# Fitting a nanobody to a polyketide cyclase

The target is a polyketide cyclase from Bacillota, possibly one domain of a longer protein. The site is a patch of strands and neighbouring loops, mixing charged and nonpolar side chains.

Target sequence: MFEYSNKISSEVSVEKVWLNYKDVDNWAKWDSSIEHIELSGTFKKGTTGILKNFGMAPLEFVLTEVLEKESFSNKSELGPFSVVFTHTIVVEKNMVTIEHGVNVDGPDKNKVQEIGNLIASSIPDAMNKLLEISK

Starting nanobody: QVQLQESGGGLVQPGGSLRLSCAASGSNRPIAYAGWYRQTPGNQRELVATIGSRGIKLYADSLKGRFTISRENAENTVYLQMNSLKPEDTAIYYCKYVLKYDEDPSDSYWGQGTQVTVSS

Co-folded model of the target and the binder:
Amino acid sequence: MFEYSNKISSEVSVEKVWLNYKDVDNWAKWDSSIEHIELSGTFKKGTTGILKNFGMAPLEFVLTEVLEKESFSNKSELGPFSVVFTHTIVVEKNMVTIEHGVNVDGPDKNKVQEIGNLIASSIPDAMNKLLEISK
Amino acid sequence: QVQLQESGGGLVQPGGSLRLSCAASGSNRPIAYAGWYRQTPGNQRELVATIGSRGIKLYADSLKGRFTISRENAENTVYLQMNSLKPEDTAIYYCKYVLKYDEDPSDSYWGQGTQVTVSS
Repeated sequence: MFEYSNKISSEVSVEKVWLNYKDVDNWAKWDSSIEHIELSGTFKKGTTGILKNFGMAPLEFVLTEVLEKESFSNKSELGPFSVVFTHTIVVEKNMVTIEHGVNVDGPDKNKVQEIGNLIASSIPDAMNKLLEISK
Repeated sequence: QVQLQESGGGLVQPGGSLRLSCAASGSNRPIAYAGWYRQTPGNQRELVATIGSRGIKLYADSLKGRFTISRENAENTVYLQMNSLKPEDTAIYYCKYVLKYDEDPSDSYWGQGTQVTVSS
């Protein structure tokens, strides 16, 4: 199993960060790895969508947890591999901290590591851009 | 209840073409997205192509240029045009519809599958 997470703190509105999370069809504005993304319904547990990253096959994903202004997670299958993304928001005083994580599991530990590293490499930049558009 | 009816599969020679269709009945809800998947024995289903509510078409990279997804809104039907077929395209092809809900999670429906066999 591959696991990675990154945290960034900023003086931003938690409401704006959450609105940008909910606006799934426009995630490409802050995550440059996304060619196209589309959510099939409302931003709640069980809703599915389609994601296409540059250089990868399109994937279906499902929202597996949604807690208003606190966290959400989504899961995809990439062939025999499972990919789980986690997103959390913590507010302390005048600071908002976001954490984005990814877990990859499946057969062939070398391929799990390769997939995980590729996905993780884009997470810090996407988080920075998310915070920039949430100011 | 939503029912999906697939057609257009069969036996074809390498280099040939087939057009799969998938008609949905039993609902007036908008389609969030629809797509085609395929499965060979011993393997998981793989996504072949999808078409979203805004008409955006997405393909597995290896199939781009040979396969075209489209839909006919008036008849609630999704098509997969398959050209230049190769023996490795032999599989059971499934359509999937995902319908929008206002209040609940998305509903998804699968077709029964249609066999495509590419053999000389």

Residues are numbered sequentially along each chain, not by an antibody scheme. All structures and binding effects here are computed, not measured. Mutations are in the binder, and each design is compared with the reference, the best design so far.

## Ala32→Arg, Arg54→Tyr and Ser106→Thr

Do these mutations make the association less stable? Yes, far less, the prediction says, and no reliable pose emerges. In the reference, Ala32 in CDR1 rests on target Ser40, Ser106 in CDR3 hydrogen-bonds to it, and Arg54 in CDR2 only grazes the target. Arginine may be too large beside Ser40.

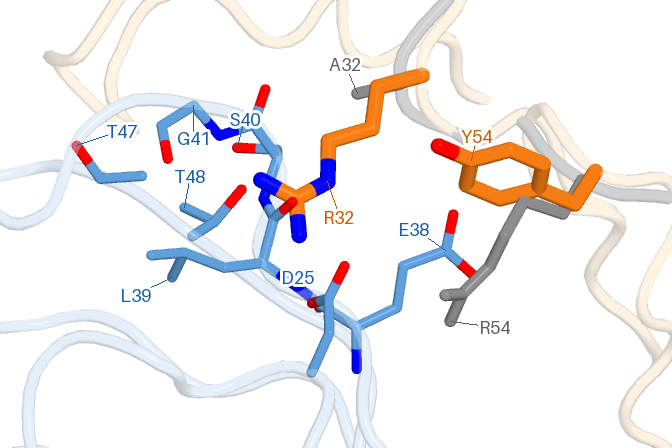
Arg54→Tyr and Ala32→Arg overlaid on the reference pose near target Glu38 and Ser40, with old side chains gray, new ones orange and target residues blue. The close-ups each come from a single predicted structure, whose polar contacts are dashed; a bond that most other predictions lack is treated as absent in the text.

## Ala32→Thr and Tyr33→His

Does this pair leave affinity intact? No, predicted affinity drops, and the placement becomes uncertain. Tyr33 in CDR1 lies across target Gly49 and Ile50 and hydrogen-bonds to Thr48 and Glu60. The shorter histidine may not span that distance, though threonine could also crowd target Ser40.

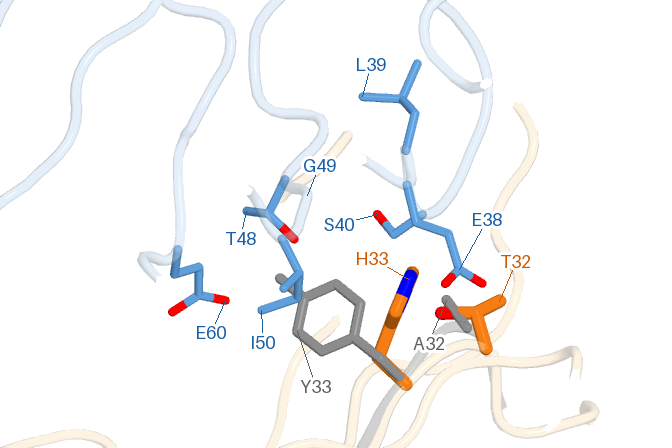
Tyr33→His and Ala32→Thr overlaid on the reference pose, with target Ser40, Thr48 and Glu60.

## Leu58→Trp and Asp102→Asn

How do these affect recognition of the target? Predicted recognition suffers, with no dependable pose. Leu58 in CDR2 nestles against target His36, Lys52 and Pro58, where tryptophan may fit poorly. Asp102 in CDR3 only brushes target Thr42.

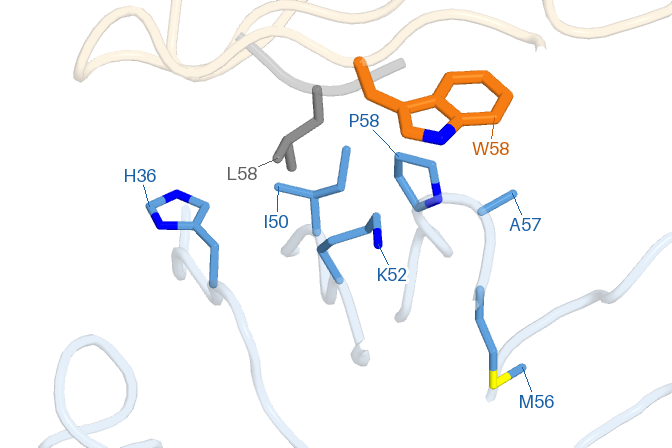
Leu58→Trp beside target His36, Lys52 and Pro58.

## Arg54→Trp, Leu58→Tyr and Asp104→Arg

Would these tighten or loosen the grip? Loosen it greatly in the model, which cannot place the binder. Besides disturbing Leu58's packing, they remove a positive charge near target Asp25 and Glu38 and add one near Lys44. Either could hurt, although the old contacts there are faint.

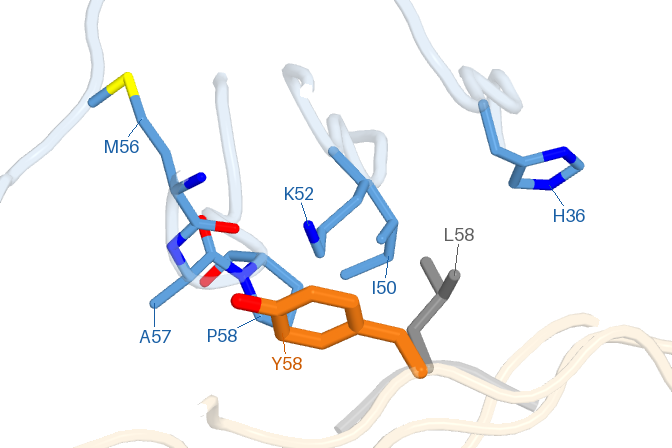
Leu58→Tyr overlaid on the reference pose, with target His36, Lys52 and Pro58.

## Tyr33→Ser and Thr50→Ser

Does this variant lose affinity? Yes, the predicted loss is large and the pose unresolved. Serine keeps a hydroxyl but lacks the ring that carries Tyr33's out to target Thr48 and Glu60. Thr50 in CDR2 hardly meets target Ile50, so it seems the lesser suspect.

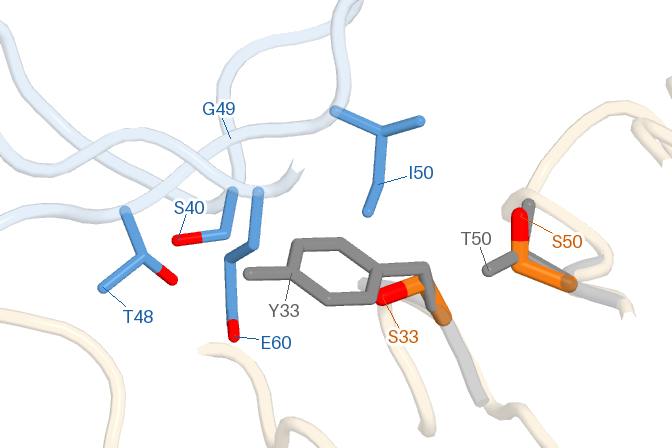
Tyr33→Ser and Thr50→Ser overlaid on the reference pose, with target Thr48, Ile50 and Glu60.

## Arg54→Ser and Leu58→Gly

Is the association less stable with these? Yes, computed stability falls, and no clear pose forms. Arg54's contacts are marginal, whereas glycine removes the whole side chain that meets target His36, Lys52 and Pro58, probably leaving a gap.

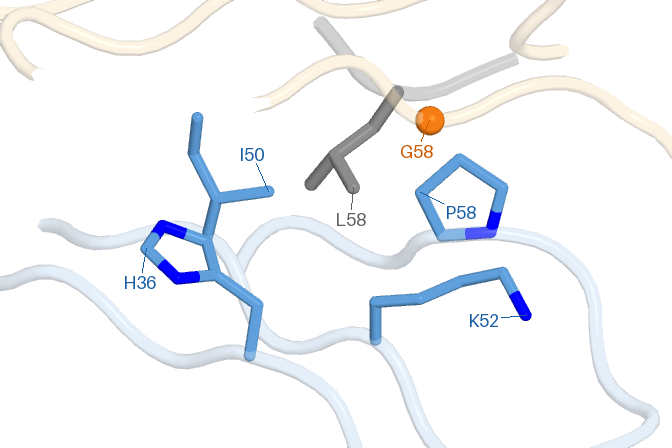
Leu58→Gly near target His36, Lys52 and Pro58.

## Tyr33→Gly and Tyr59→Phe

Does affinity survive this pair? No, it is predicted to fall sharply, without a trustworthy pose. Tyr59 in CDR2 only skims target Lys52 and Pro58. The likelier cause is glycine at 33, which supplies neither the ring nor the hydroxyl.

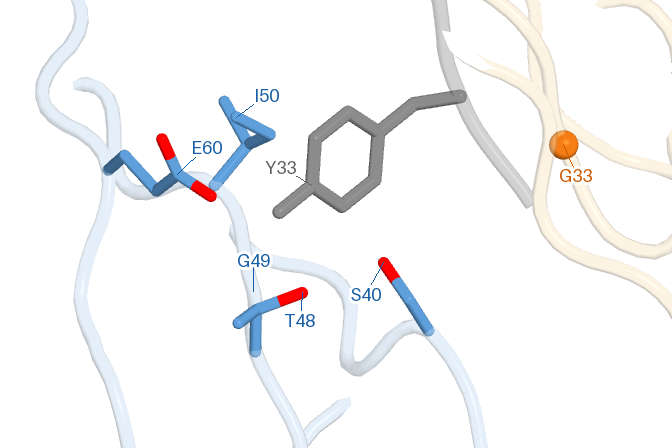
Tyr33→Gly beside target Thr48, Ile50 and Glu60.

## Gly52→Leu and Pro105→Asp

What happens to recognition here? It improves in the prediction. Gly52 in CDR2 scarcely reaches target Glu38, but leucine packs against both Glu38 and Ile50, plausibly filling empty space. In CDR3, Pro105's contact with target Gly46 gives way to an aspartate lightly touching the oppositely charged Lys44. Either could help, and this design becomes the reference.

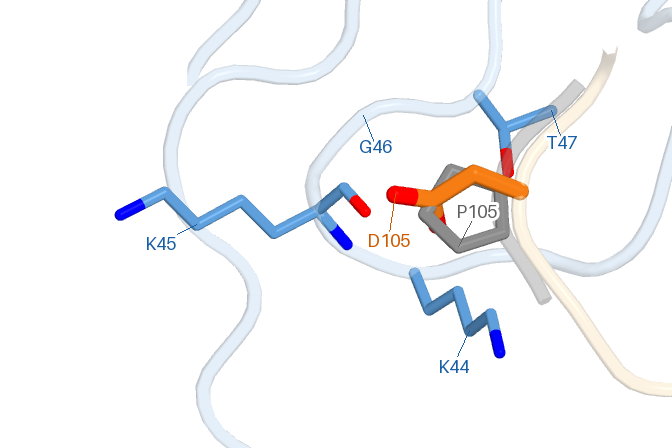
Pro105→Asp near target Lys44 and Gly46.

## Leu52→His, Tyr59→Ile and Ser106→Tyr

Would this trio tighten or loosen the grip? The modelled grip is much looser and the pose unreliable. Histidine puts a polar ring where Leu52 meets target Ile50, and a bulky tyrosine replaces the serine bonded to target Ser40. Both look more disruptive than changing the peripheral Tyr59.

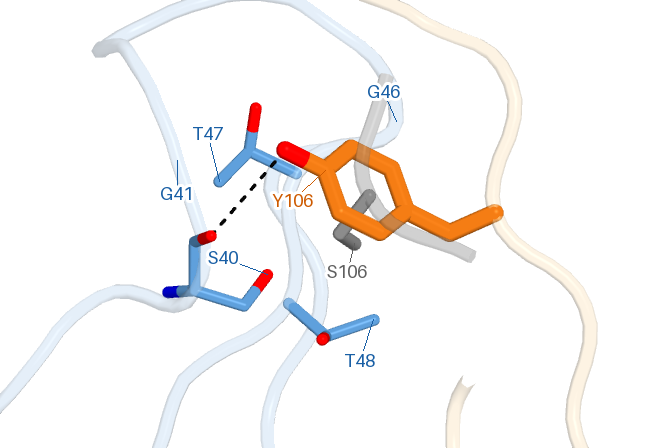
Ser106→Tyr beside target Ser40, Gly46 and Thr48.

## Tyr33→Leu and Ile56→Leu

Does this variant lose affinity? Yes, heavily, by prediction, and its placement is unclear. Leucine at 33 is hydrophobic but cannot make tyrosine's hydrogen bonds to target Thr48 and Glu60. Reshaping Ile56, which leans on target His36 from CDR2, may contribute.

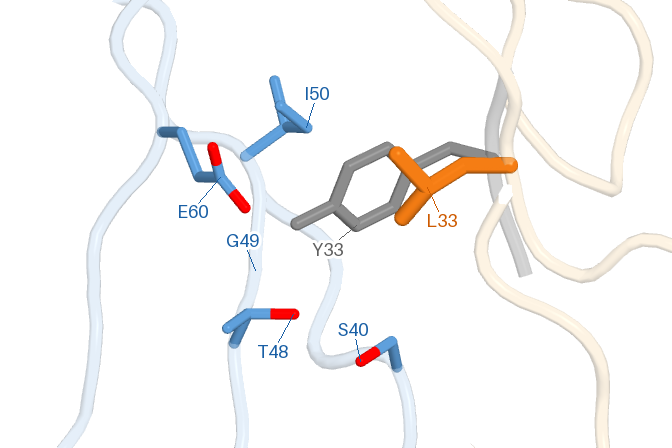
Tyr33→Leu near target Thr48, Ile50 and Glu60.

## Tyr33→Ser and Ser106→Gly

Do these destabilise the association? Yes, the computed complex is far less stable, with no settled pose. The tyrosine's packing on target Ile50 is presumably lost again, now along with the hydroxyl that links Ser106 to target Ser40.

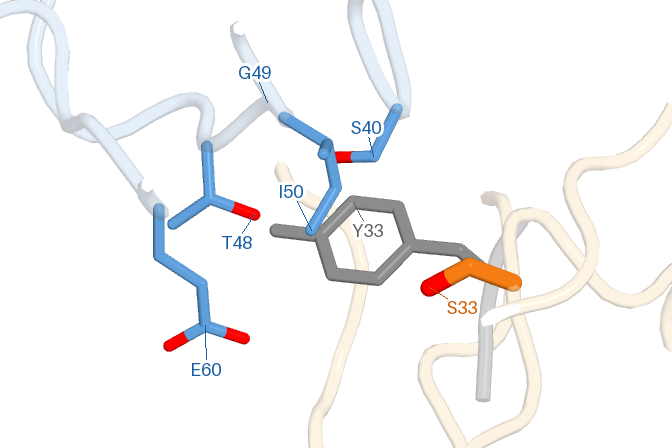
Tyr33→Ser with target Thr48, Ile50 and Glu60.

## Tyr101→Arg and Ser106→Ala

Is affinity left intact? It actually increases, according to the model. Neither residue at 101 in CDR3 makes lasting target contact. Alanine gives up the hydrogen bond to target Ser40, and Leu52 slips off target Ile50, but Asp104 gains a backbone-to-backbone hydrogen bond with target Thr42. CDR3 may be settling into a better position. Both mutations join the reference.

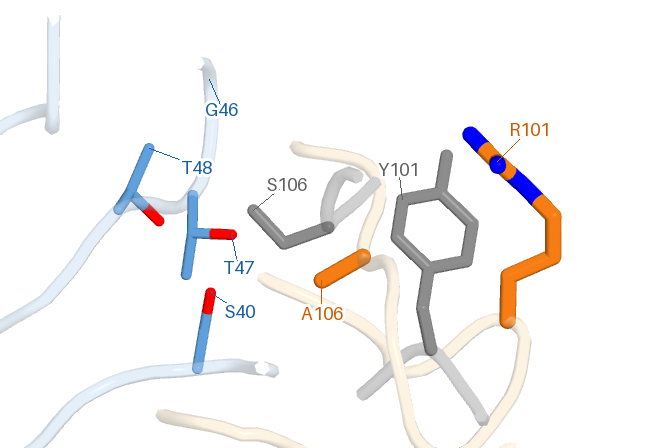
Ser106→Ala and Tyr101→Arg, with target Ser40 and Thr48.

## Thr50→Ile and Tyr59→Phe

How does this pair affect recognition? Predicted recognition suffers badly. Isoleucine packs on target Ile50, as threonine now does, and position 59 stays peripheral. Leu52 gains contact with target His36 and Ile50, but Tyr33 leaves target Gly49, framework Leu47 leaves target Leu59, and Ser53 loses its hydrogen bond to target Glu38. The binder may have shifted, though these changes hardly explain so large a drop.

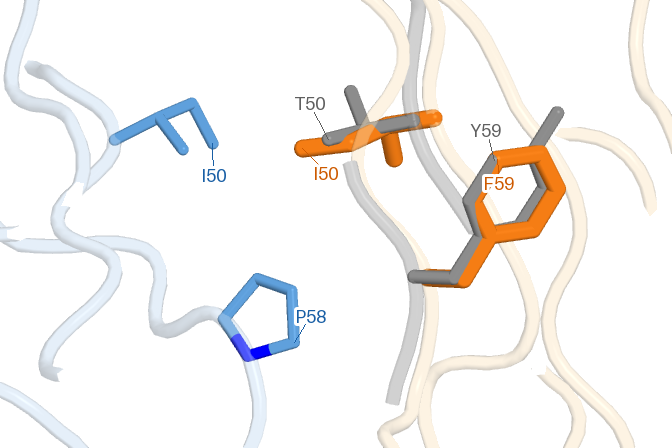
Thr50→Ile and Tyr59→Phe with target Ile50 and Pro58.

## Ser53→Arg, Tyr59→Ile and Asp102→Asn

Would these tighten or loosen the grip? Tighten it, the prediction says. Arginine in CDR2 only grazes target Glu38, dropping serine's hydrogen bond but bringing a complementary charge. Position 59 remains marginal and 102 makes no steady contact, while Leu52 returns to target Ile50. Charge and packing may both help, but no single mutation can be credited. All three enter the reference.

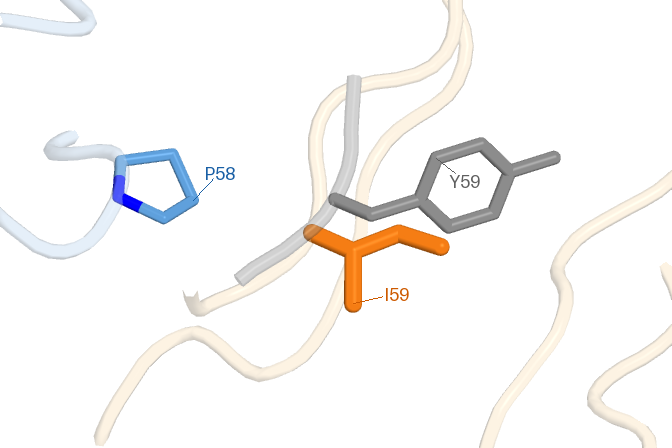
Tyr59→Ile beside target Pro58.

## Leu58→Tyr and Ile59→His

Does this variant lose affinity? Yes, a great deal, as computed. Tyrosine keeps target Lys52 and Pro58 but trades His36 for Ala57, and His59 makes no steady contact. Arg53 gains salt bridges to target Asp25 and Glu38, yet framework Asp61 loses its bridge to target Lys52, while Leu47 and Thr50 lose their packing. The new bridges apparently cannot compensate.

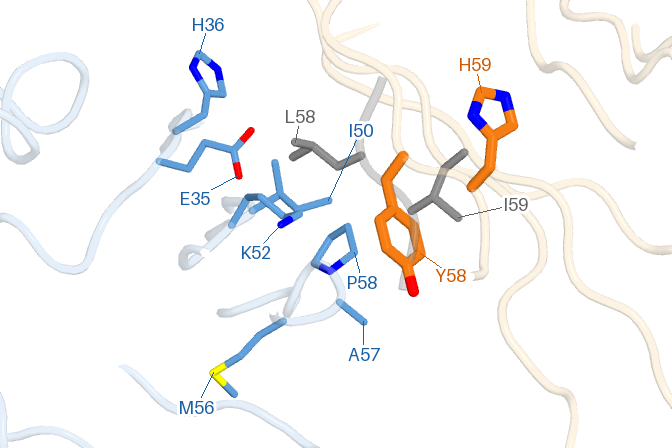
Leu58→Tyr and Ile59→His with target His36, Lys52, Ala57 and Pro58.

## Thr50→Pro and Leu58→Phe

Is the association less stable with this pair? No, predicted stability is about the same. Proline keeps target Ile50 and adds Pro58. Phenylalanine retains leucine's partners and also reaches target Glu35, so a ring can fit here, at least alongside Pro50. The reference stays unchanged.

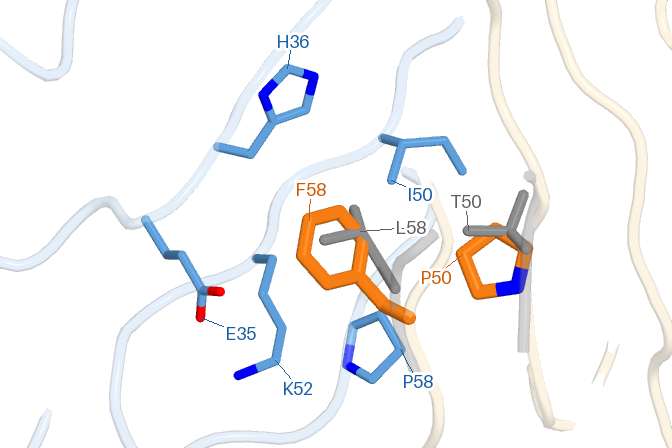
Leu58→Phe and Thr50→Pro with target Glu35, His36, Ile50 and Pro58.

## What this target wants

The best design overall carries Gly52→Leu, Ser53→Arg, Tyr59→Ile, Tyr101→Arg, Asp102→Asn, Pro105→Asp and Ser106→Ala. It is predicted to bind far better than the start, with a confidently modelled interface.

Final nanobody: QVQLQESGGGLVQPGGSLRLSCAASGSNRPIAYAGWYRQTPGNQRELVATILRRGIKLIADSLKGRFTISRENAENTVYLQMNSLKPEDTAIYYCKYVLKRNEDDADSYWGQGTQVTVSS

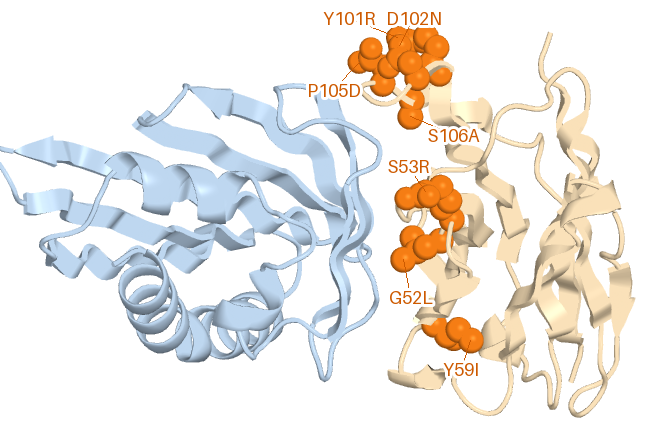
The final complex, with the target pale blue, the binder pale orange and side chains that differ from the start as orange spheres.

The predictions favor tyrosine at binder position 33, its ring on target Gly49 and Ile50 and its hydroxyl bonded to Thr48 and Glu60. Every design replacing it fares worse, though each carries another mutation too. Binder Tyr37 and Lys96, never varied, also engage Glu60.

Around that centre they favor nonpolar packing: binder Leu52 on target Glu38 and Ile50, Leu47 on Pro58 and Leu59, Ile56 on His36, and leucine or possibly phenylalanine at 58 against His36, Lys52 and Pro58. At the edges, binder Asp61 and Asp105 form salt bridges with target Lys52 and Lys44, while Asp104 holds the backbone of target Thr42. Alanines at 32 and 106 suit the space near target Ser40.

They lean against bulk beside Ser40, against glycine, tyrosine or tryptophan at binder position 58, and against gaining contacts at the expense of the central packing. Because the mutations always come in groups, these preferences remain inferences.